How can a nanobody grip a small protein surface where nonpolar side chains lie among acids, amides and a histidine? Nonpolar groups favor burial, while polar groups need new partners for the water they lose. This was the problem posed by a patch of strands and loops on translation initiation factor IF-1 from Petrotoga mobilis. All structures and outcomes described here were computed, and none was measured.

Target sequence: MAKKDVVVMQGYIIEALPNANFKVKLDNGHEILAHISGRMRKNFIKILPGDRVTVEVSVYDLNKGRIVKREKVNKD

Starting nanobody: DVQLVESGGGLVQAGGSLRLSCAASGFTFSDLENYWGRQAPGKGREWVSNIKPKSGKTYYASSVKGRFTISRDNAKNTLYLQMNNLKPEDTALYYCVKIYKGGGGKLKAVWGQGTQVTVSS

Predicted starting complex, target first:
């Protein structure tokens, strides 16, 4: 593959799952399974239900993604 | 196989409007979810908008909400994106995606080649 085959989307964390996996409701209306990126784990980023996140979704399995950013909750 | 052909891109001044079309051929996807995505130069692919096959419910990225409108014409098997109040940051290759359920419950995609939108300041 010549390029990374992902599409970036935002969503909300629905549920924390074992092994740093999460159920995410994406802004496109789908629920997927996503894991946090190594960068977020290295930086001690905690993710809780209701958090707004940015997710890289694989073009080869649209049911799976990687959480790469947590947005702040109190943005009005 | 199914082919997707985007059209309607071009050069437009900031504040202008464009309407993108995505025509599908090869067969009809009555249960397909239809997406618009974009890729700006030197950046990754970004989801823009989609429309649910049955309900017709529409979804938009926060960066385009209120400015872009997705629609479709099922009789023509064509997807549209009306883009208003265009900004230079909207400059990108815009592509359509149709998603269907493959074997084993996996979601699979058909991708278009894209149409370029360039917004000058």
């Amino acid at each position: 593959m010549a390029k990374k085959d992902v599409v970036v989307m935002q969503g909300y964390i629905i549920e924390a799952l074992p092994n740093a996996n999460f159920k995410v409701k994406l802004d496109n209306g789908h629920e997927i399974l996503a894991h946090i990126s190594g960068r977020m784990r290295k930086n001690f980023i905690k993710i809780l239900p209701g958090d707004r996140v940015t997710v890289e979704v694989s073009v080869y399995d649209l049911n799976k993604g990687r959480i790469v950013k947590r947005e702040k909750v109190n943005k009005d | 196989d199914v082919q997707l052909v985007e059209s309607g891109g071009g050069l437009v001044q900031a504040g202008g409007s464009l309407r993108l079309s995505c025509a599908a051929s090869g067969f009809t996807f009555s249960d397909l979810e239809n997406y618009w995505g974009r890729q700006a130069p030197g950046k990754g692919r970004e989801w823009v908008s989609n429309i649910k096959p049955k309900s017709g419910k529409t979804y938009y990225a926060s960066s385009v909400k209120g400015r872009f409108t997705i629609s479709r014409d099922n009789a023509k098997n064509t997807l549209y994106l009306q883009m208003n109040n265009l900004k230079p940051e909207d400059t990108a290759l815009y592509y359509c995606v149709k998603i269907y359920k493959g074997g084993g419950g996996k979601l699979k995609a058909v991708w278009g080649q894209g149409t370029q939108v360039t917004v000058s300041s």

Residues are numbered sequentially along each chain, without an antibody numbering scheme. At the start, the binder's framework residues R45 and W47 made backbone hydrogen bonds with target V8, and W47 also lay against target M9, D27 and N28. Binder R45 and W111 both touched target V7. Of the binder's three variable loops, CDR1 and CDR2 faced target D27 through H30, while CDR3 met target L62 and N63. This design served as the current lead until a replacement improved on it.

Round 1 tried Y59→N in CDR2, which was expected to hurt. The tyrosine had rested against target D27, N28 and G29, whereas the asparagine variant could not be placed reliably on the target. A short amide probably could not cover the surface that the broad ring had spanned.

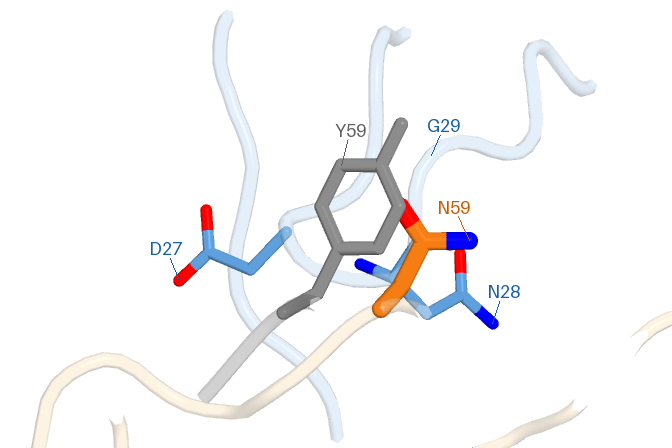
Y59→N beside target D27, N28 and G29, with the old side chain in gray, the new one in orange and target residues in blue. Each close-up shows one of several predicted models, with close polar atoms joined by dashes; the text follows the consensus of the predictions, so the two can differ.

In round 2, Y59→L was predicted to be damaging as well, and gave no dependable model of the complex. Leucine is nonpolar but branched, which suggested that hydrophobicity alone could not substitute for a flat ring against target D27 through G29.

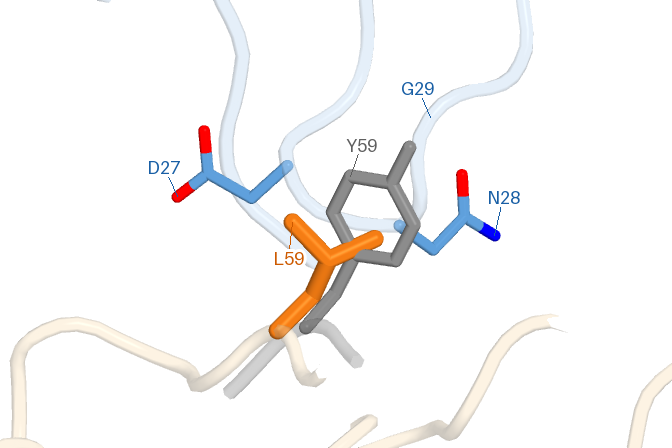
Y59→L with target D27, N28 and G29.

Round 3 moved to CDR1 with E33→Y, a replacement expected to reduce affinity. The glutamate had both hydrogen-bonded to target H30 and leaned against it. With tyrosine the binding geometry was uncertain, so either the lost charge or the added bulk could have been responsible.

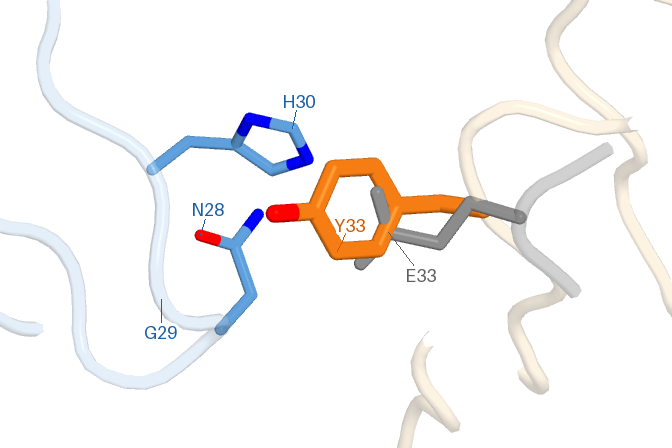
E33→Y laid onto the earlier design's pose, near target N28, G29 and H30.

E33→Q, in round 4, was predicted to be severely damaging. No trustworthy arrangement emerged to show what became of the bond to target H30. Glutamine keeps the size of glutamate and can still form hydrogen bonds, so the missing negative charge was the likeliest cause.

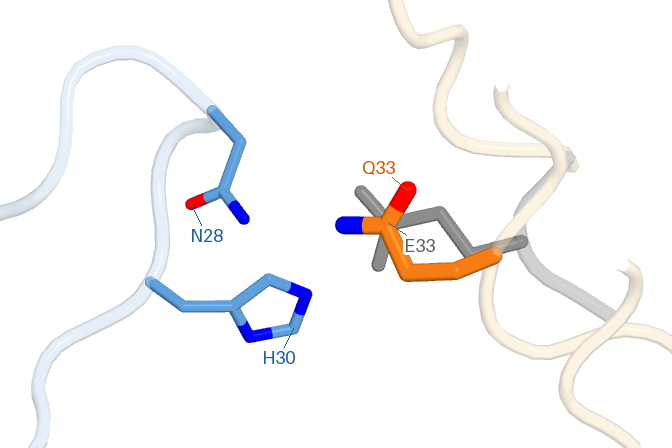
E33→Q superimposed on the earlier pose, with target N28 and H30.

Round 5 tested Y59→K, which was expected to hurt badly. A flexible, charged chain replaced the ring that had covered target D27, N28 and G29, and the complex could not be modeled with confidence. The nearby acid, target D27, was evidently not enough to make lysine suitable. The starting design remained the current lead.

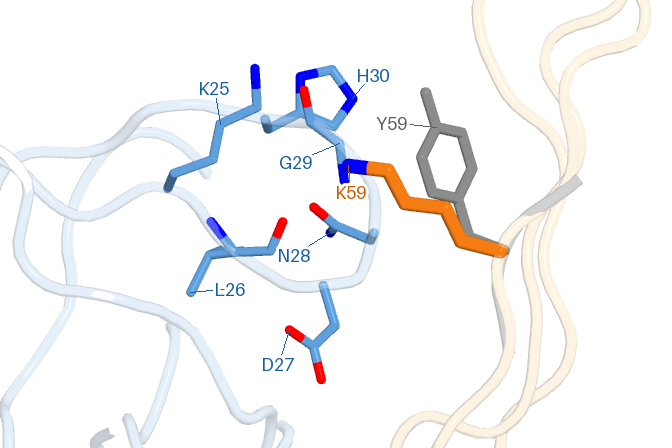
Y59→K overlaid on the earlier pose, alongside target K25 through H30.

Round 6 introduced K108→L in CDR3, and this was expected to enhance affinity. The lysine had made no consistent contact, and the leucine only grazed target Y60. Its neighbors gained more: binder K106 settled against target D61, while the backbones of binder G105 and L107 formed hydrogen bonds to target N63 and D61, respectively. The benefit probably came from a better seating of the whole loop. This variant became the current lead.

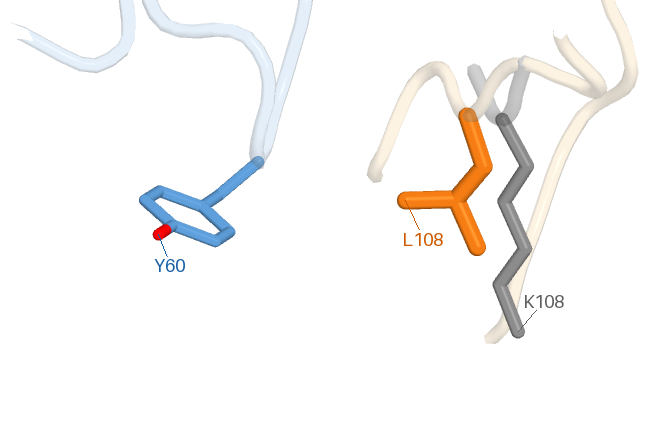
K108→L next to target Y60.

In round 7, E33→D was predicted to be tolerated, with no clear gain. The shorter acid had no lasting contact with target H30, and binder K52 lost its hydrogen bond to that histidine, although binder L107 now touched it. Set beside the glutamine result, this suggested that negative charge mattered more here than one particular hydrogen bond. The current lead kept E33.

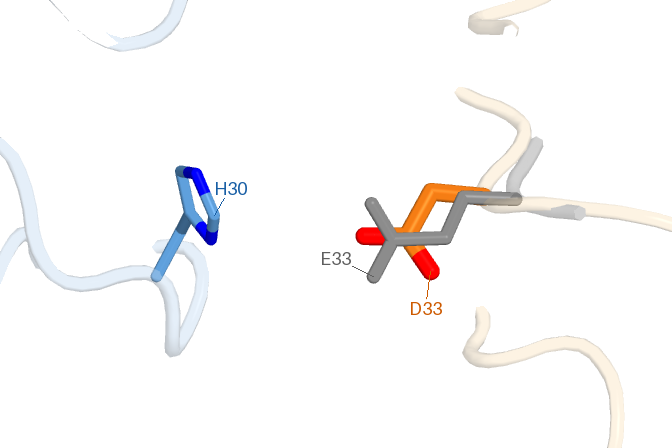
E33→D beside target H30.

L32→Y, the CDR1 replacement of round 8, was predicted to be advantageous. Neither residue held a steady contact with the target, so the contacts did not explain the gain. An effect on the shape of CDR1 was one possibility. Y32 was carried forward alongside L108 in the current lead.

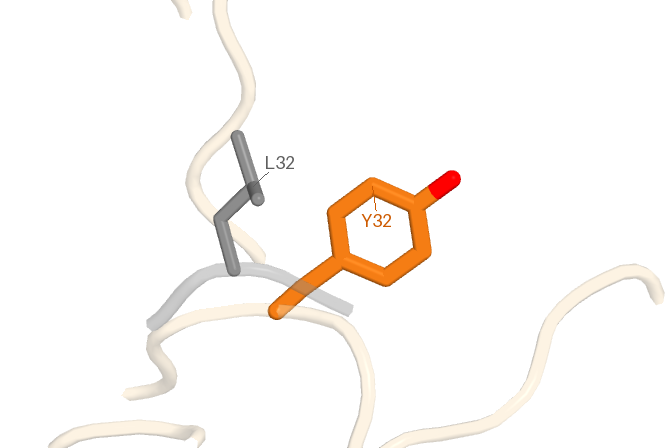
L32→Y, with no target residue close enough to be drawn.

Round 9 applied E33→Y to this updated background, where it was expected to reduce affinity sharply. The glutamate had still been bonded to target H30, and the tyrosine variant again lacked a credible binding mode. The gains elsewhere had apparently not made the acid dispensable.

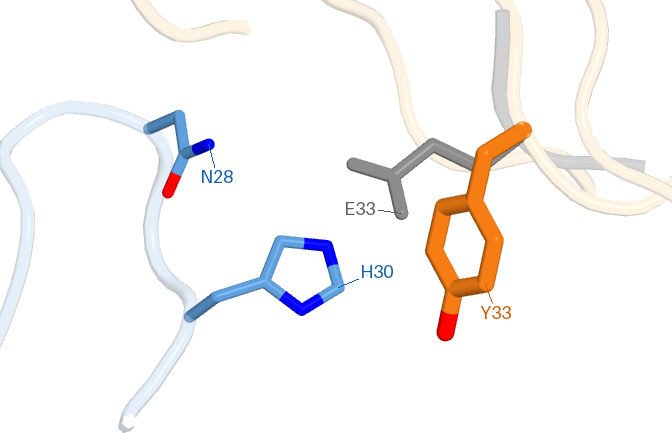
E33→Y placed on the earlier design's pose, with target N28 and H30.

Round 10 made the CDR3 replacement L107→W, which was predicted to be highly damaging. Leucine had nestled against target L62 and N63, while its backbone hydrogen-bonded to target D61 and to the backbone of target L62. Tryptophan kept only the packing with target L62. Its large, rigid ring may have kept the binder's main chain from reaching those partners.

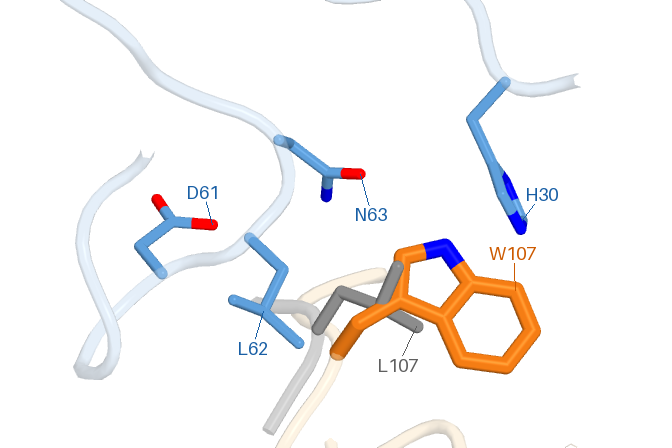
L107→W among target H30, D61, L62 and N63.

With E33→T in round 11, a large loss of affinity was expected. Threonine is short and neutral, and no reliable complex was available to compare with glutamate's hold on target H30. The result fitted the pattern at this position, where only the other acid had been tolerated.

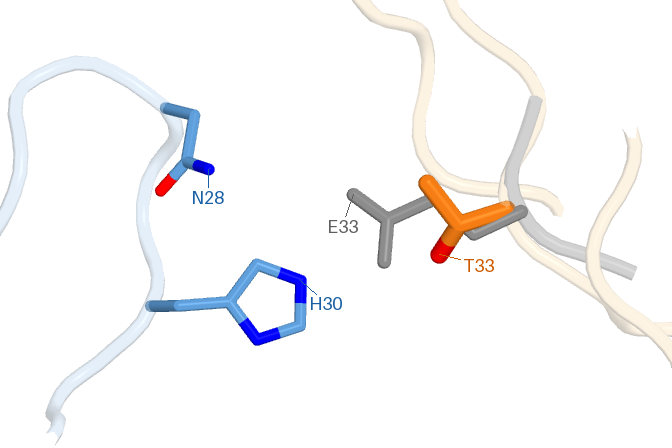
E33→T mapped onto the earlier pose, near target N28 and H30.

Round 12 examined L107→Y, which was expected to hurt. Tyrosine merely brushed target Y60, giving up leucine's bonds and packing along target D61 through N63. Binder G105 also lost its bond to target N63, and packing lapsed between binder E33 and target H30 and between binder R45 and target V7. As with tryptophan, an aromatic ring seemed to fit this part of the loop poorly.

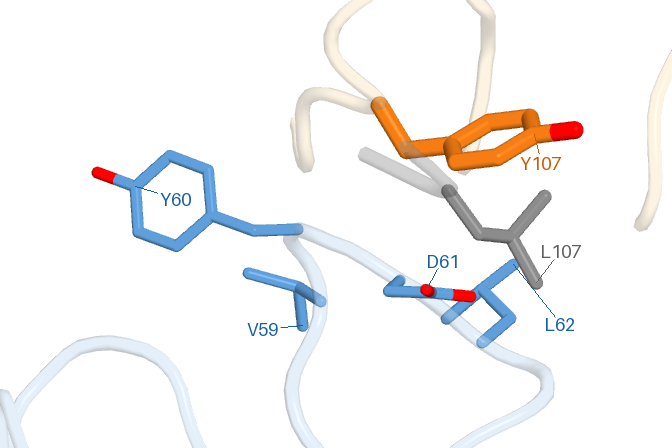
L107→Y with target V59 through L62, the old binder laid onto the new pose.

In round 13, I99→T in CDR3 was predicted to make little difference. Threonine, branched like isoleucine, still sat against target L62. Binder Y35 gained contact with target N28, while binder E33 and L107 stopped packing against target H30 and N63, respectively. Similar shape appeared sufficient despite the added hydroxyl, but the replacement was not kept.

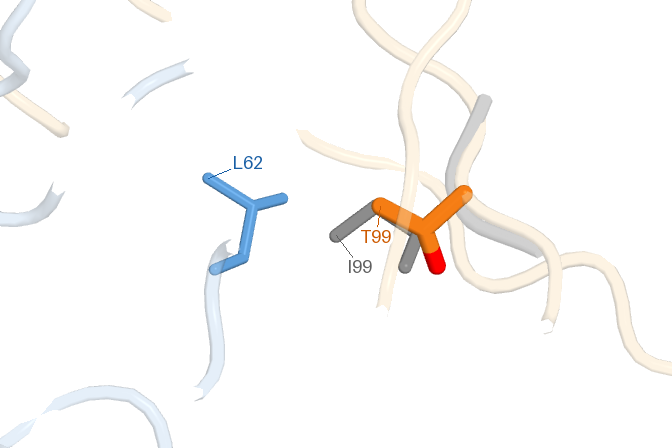
I99→T beside target L62.

N50→D followed in round 14 and was predicted to be tolerated. This CDR2 asparagine had touched target N28 and hydrogen-bonded to its backbone. Aspartate, which normally cannot donate a side-chain hydrogen bond, stayed in contact and bonded to that residue's side chain, while binder K52 took over the backbone. Binder Y59 renewed a contact with target D27, and binder S62 bonded to target Q10. The rearrangement brought no net predicted benefit, and N50 stayed.

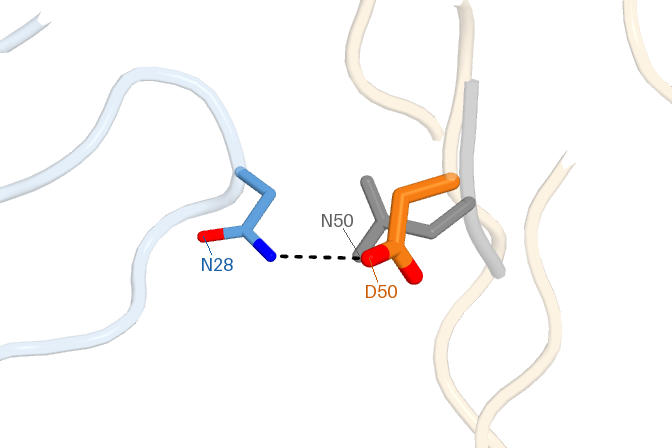
N50→D next to target N28.

Round 15 tried L107→R, which was expected neither to help nor to hurt. Arginine preserved the backbone bonds to target D61 and L62 and the packing with target L62 and N63. It also reached target H30 and added a bond to the backbone of target L62. Its slender, flexible chain presumably fitted where the rings had not, though the current lead retained leucine.

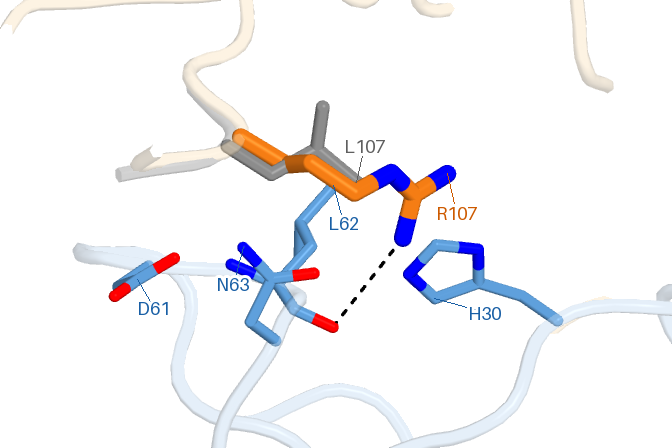
L107→R among target H30, D61, L62 and N63.

In round 16, A109→Y in CDR3 was expected to reduce affinity greatly. Alanine had scarcely reached target L62, whereas tyrosine pressed against target V59, Y60 and L62 and hydrogen-bonded to the backbones of the first two. However, binder G105 and L107 lost their backbone bonds along target D61 through N63. The larger side chain seemed to win its own contacts at the expense of the loop's attachment.

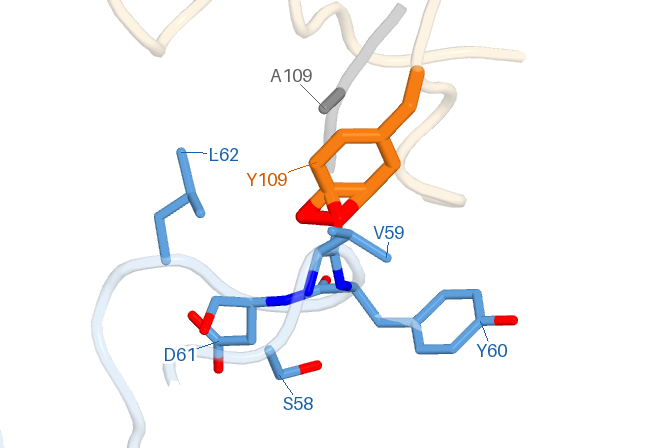
A109→Y with target S58 through L62, the old binder superimposed on the new pose.

Round 17 tested Y35→W in CDR1, which was predicted to be strongly advantageous. Tyrosine had only skimmed target V7 and L62, but tryptophan packed against target M9 and L62. The larger, less polar ring plausibly bridged these two hydrophobic side chains. Binder Y59 picked up contact with target D27, and binder S62 bonded to target Q10. Some packing was lost, by binder R45, L107 and W111 with target V7, N63 and V59, respectively. W35 joined the current lead.

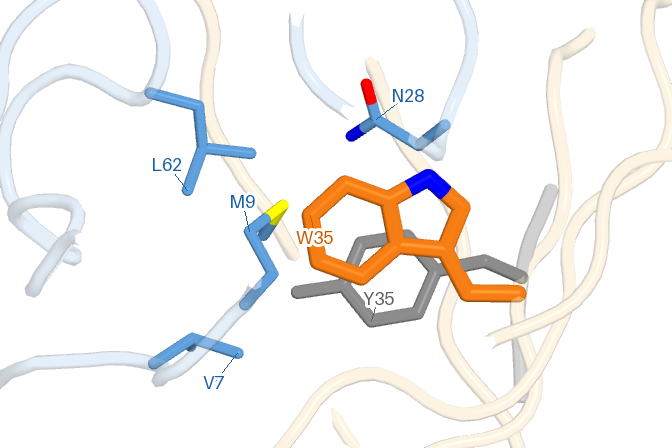
Y35→W with target V7, M9, N28 and L62.

L108→F, in round 18, was expected to hurt. Leucine had lightly touched target V59, Y60 and L62, and phenylalanine made only glancing contact with the latter two. Binder W35 gained packing with target V7 and binder L107 with target N63, but the L107 backbone lost its bond to target D61. Once more, aromatic bulk in CDR3 may have disturbed the loop's hydrogen bonding.

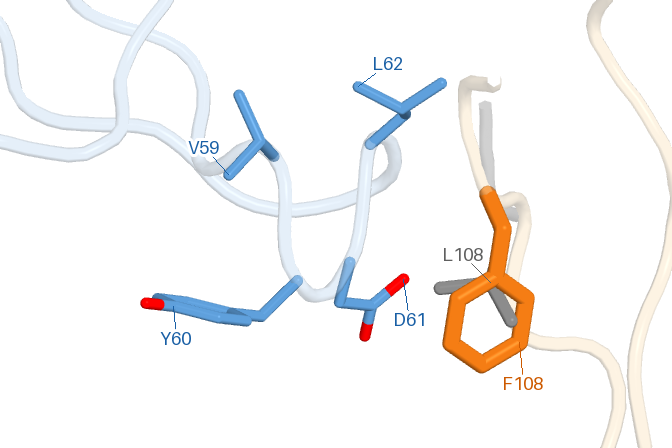
L108→F beside target V59, Y60, D61 and L62.

Round 19 made the replacement I99→V, and predicted affinity was essentially unchanged. Valine, one carbon smaller, still met target L62, suggesting that the extra carbon contributed little. The current lead kept isoleucine.

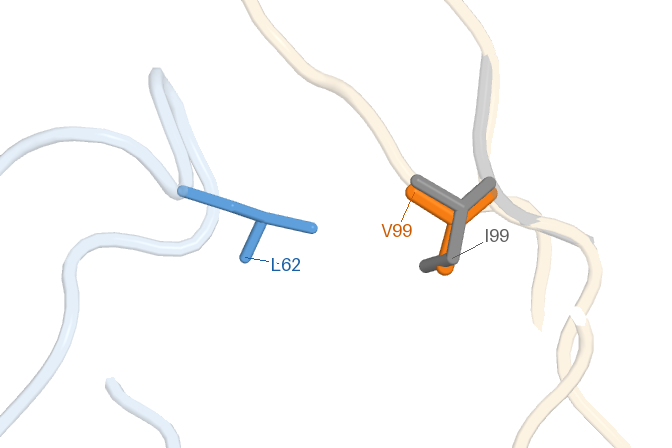
I99→V next to target L62.

The best design overall was the one from round 17, which combined K108→L, L32→Y and Y35→W. It was predicted to bind far better than the starting nanobody, and its interface was modeled with confidence.

Final sequence: DVQLVESGGGLVQAGGSLRLSCAASGFTFSDYENWWGRQAPGKGREWVSNIKPKSGKTYYASSVKGRFTISRDNAKNTLYLQMNNLKPEDTALYYCVKIYKGGGGKLLAVWGQGTQVTVSS

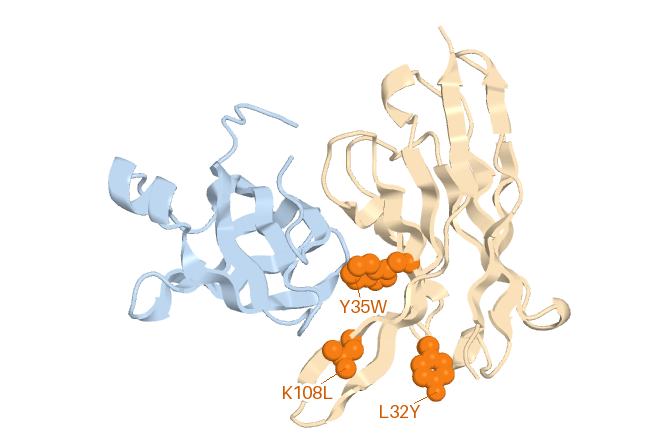
The whole final complex, with the target in pale blue, the binder in pale orange and the side chains that differ from the start as orange spheres.

Taken together, the predictions favored a binder that paired its backbone with target V8, through R45 and W47, and covered the adjoining nonpolar surface with large rings. Binder W35 lay on target M9 and L62, binder W47 on target M9, and binder W111 on target V7. At binder position 99, a compact branched residue was enough against target L62. Along target D27 through H30, the models preferred tyrosine at binder position 59 and an acid at 33, and accepted asparagine or aspartate at 50. They also favored tyrosine at 32, for reasons the contacts did not reveal.

Along target D61 through N63, the predictions favored a CDR3 that kept its backbone hydrogen bonds, with leucine or arginine at binder position 107, leucine at 108 and the small alanine at 109. They argued against neutralizing binder position 33, removing the ring at 59, or placing aromatic side chains at 107 through 109, even where such a ring made new contacts of its own.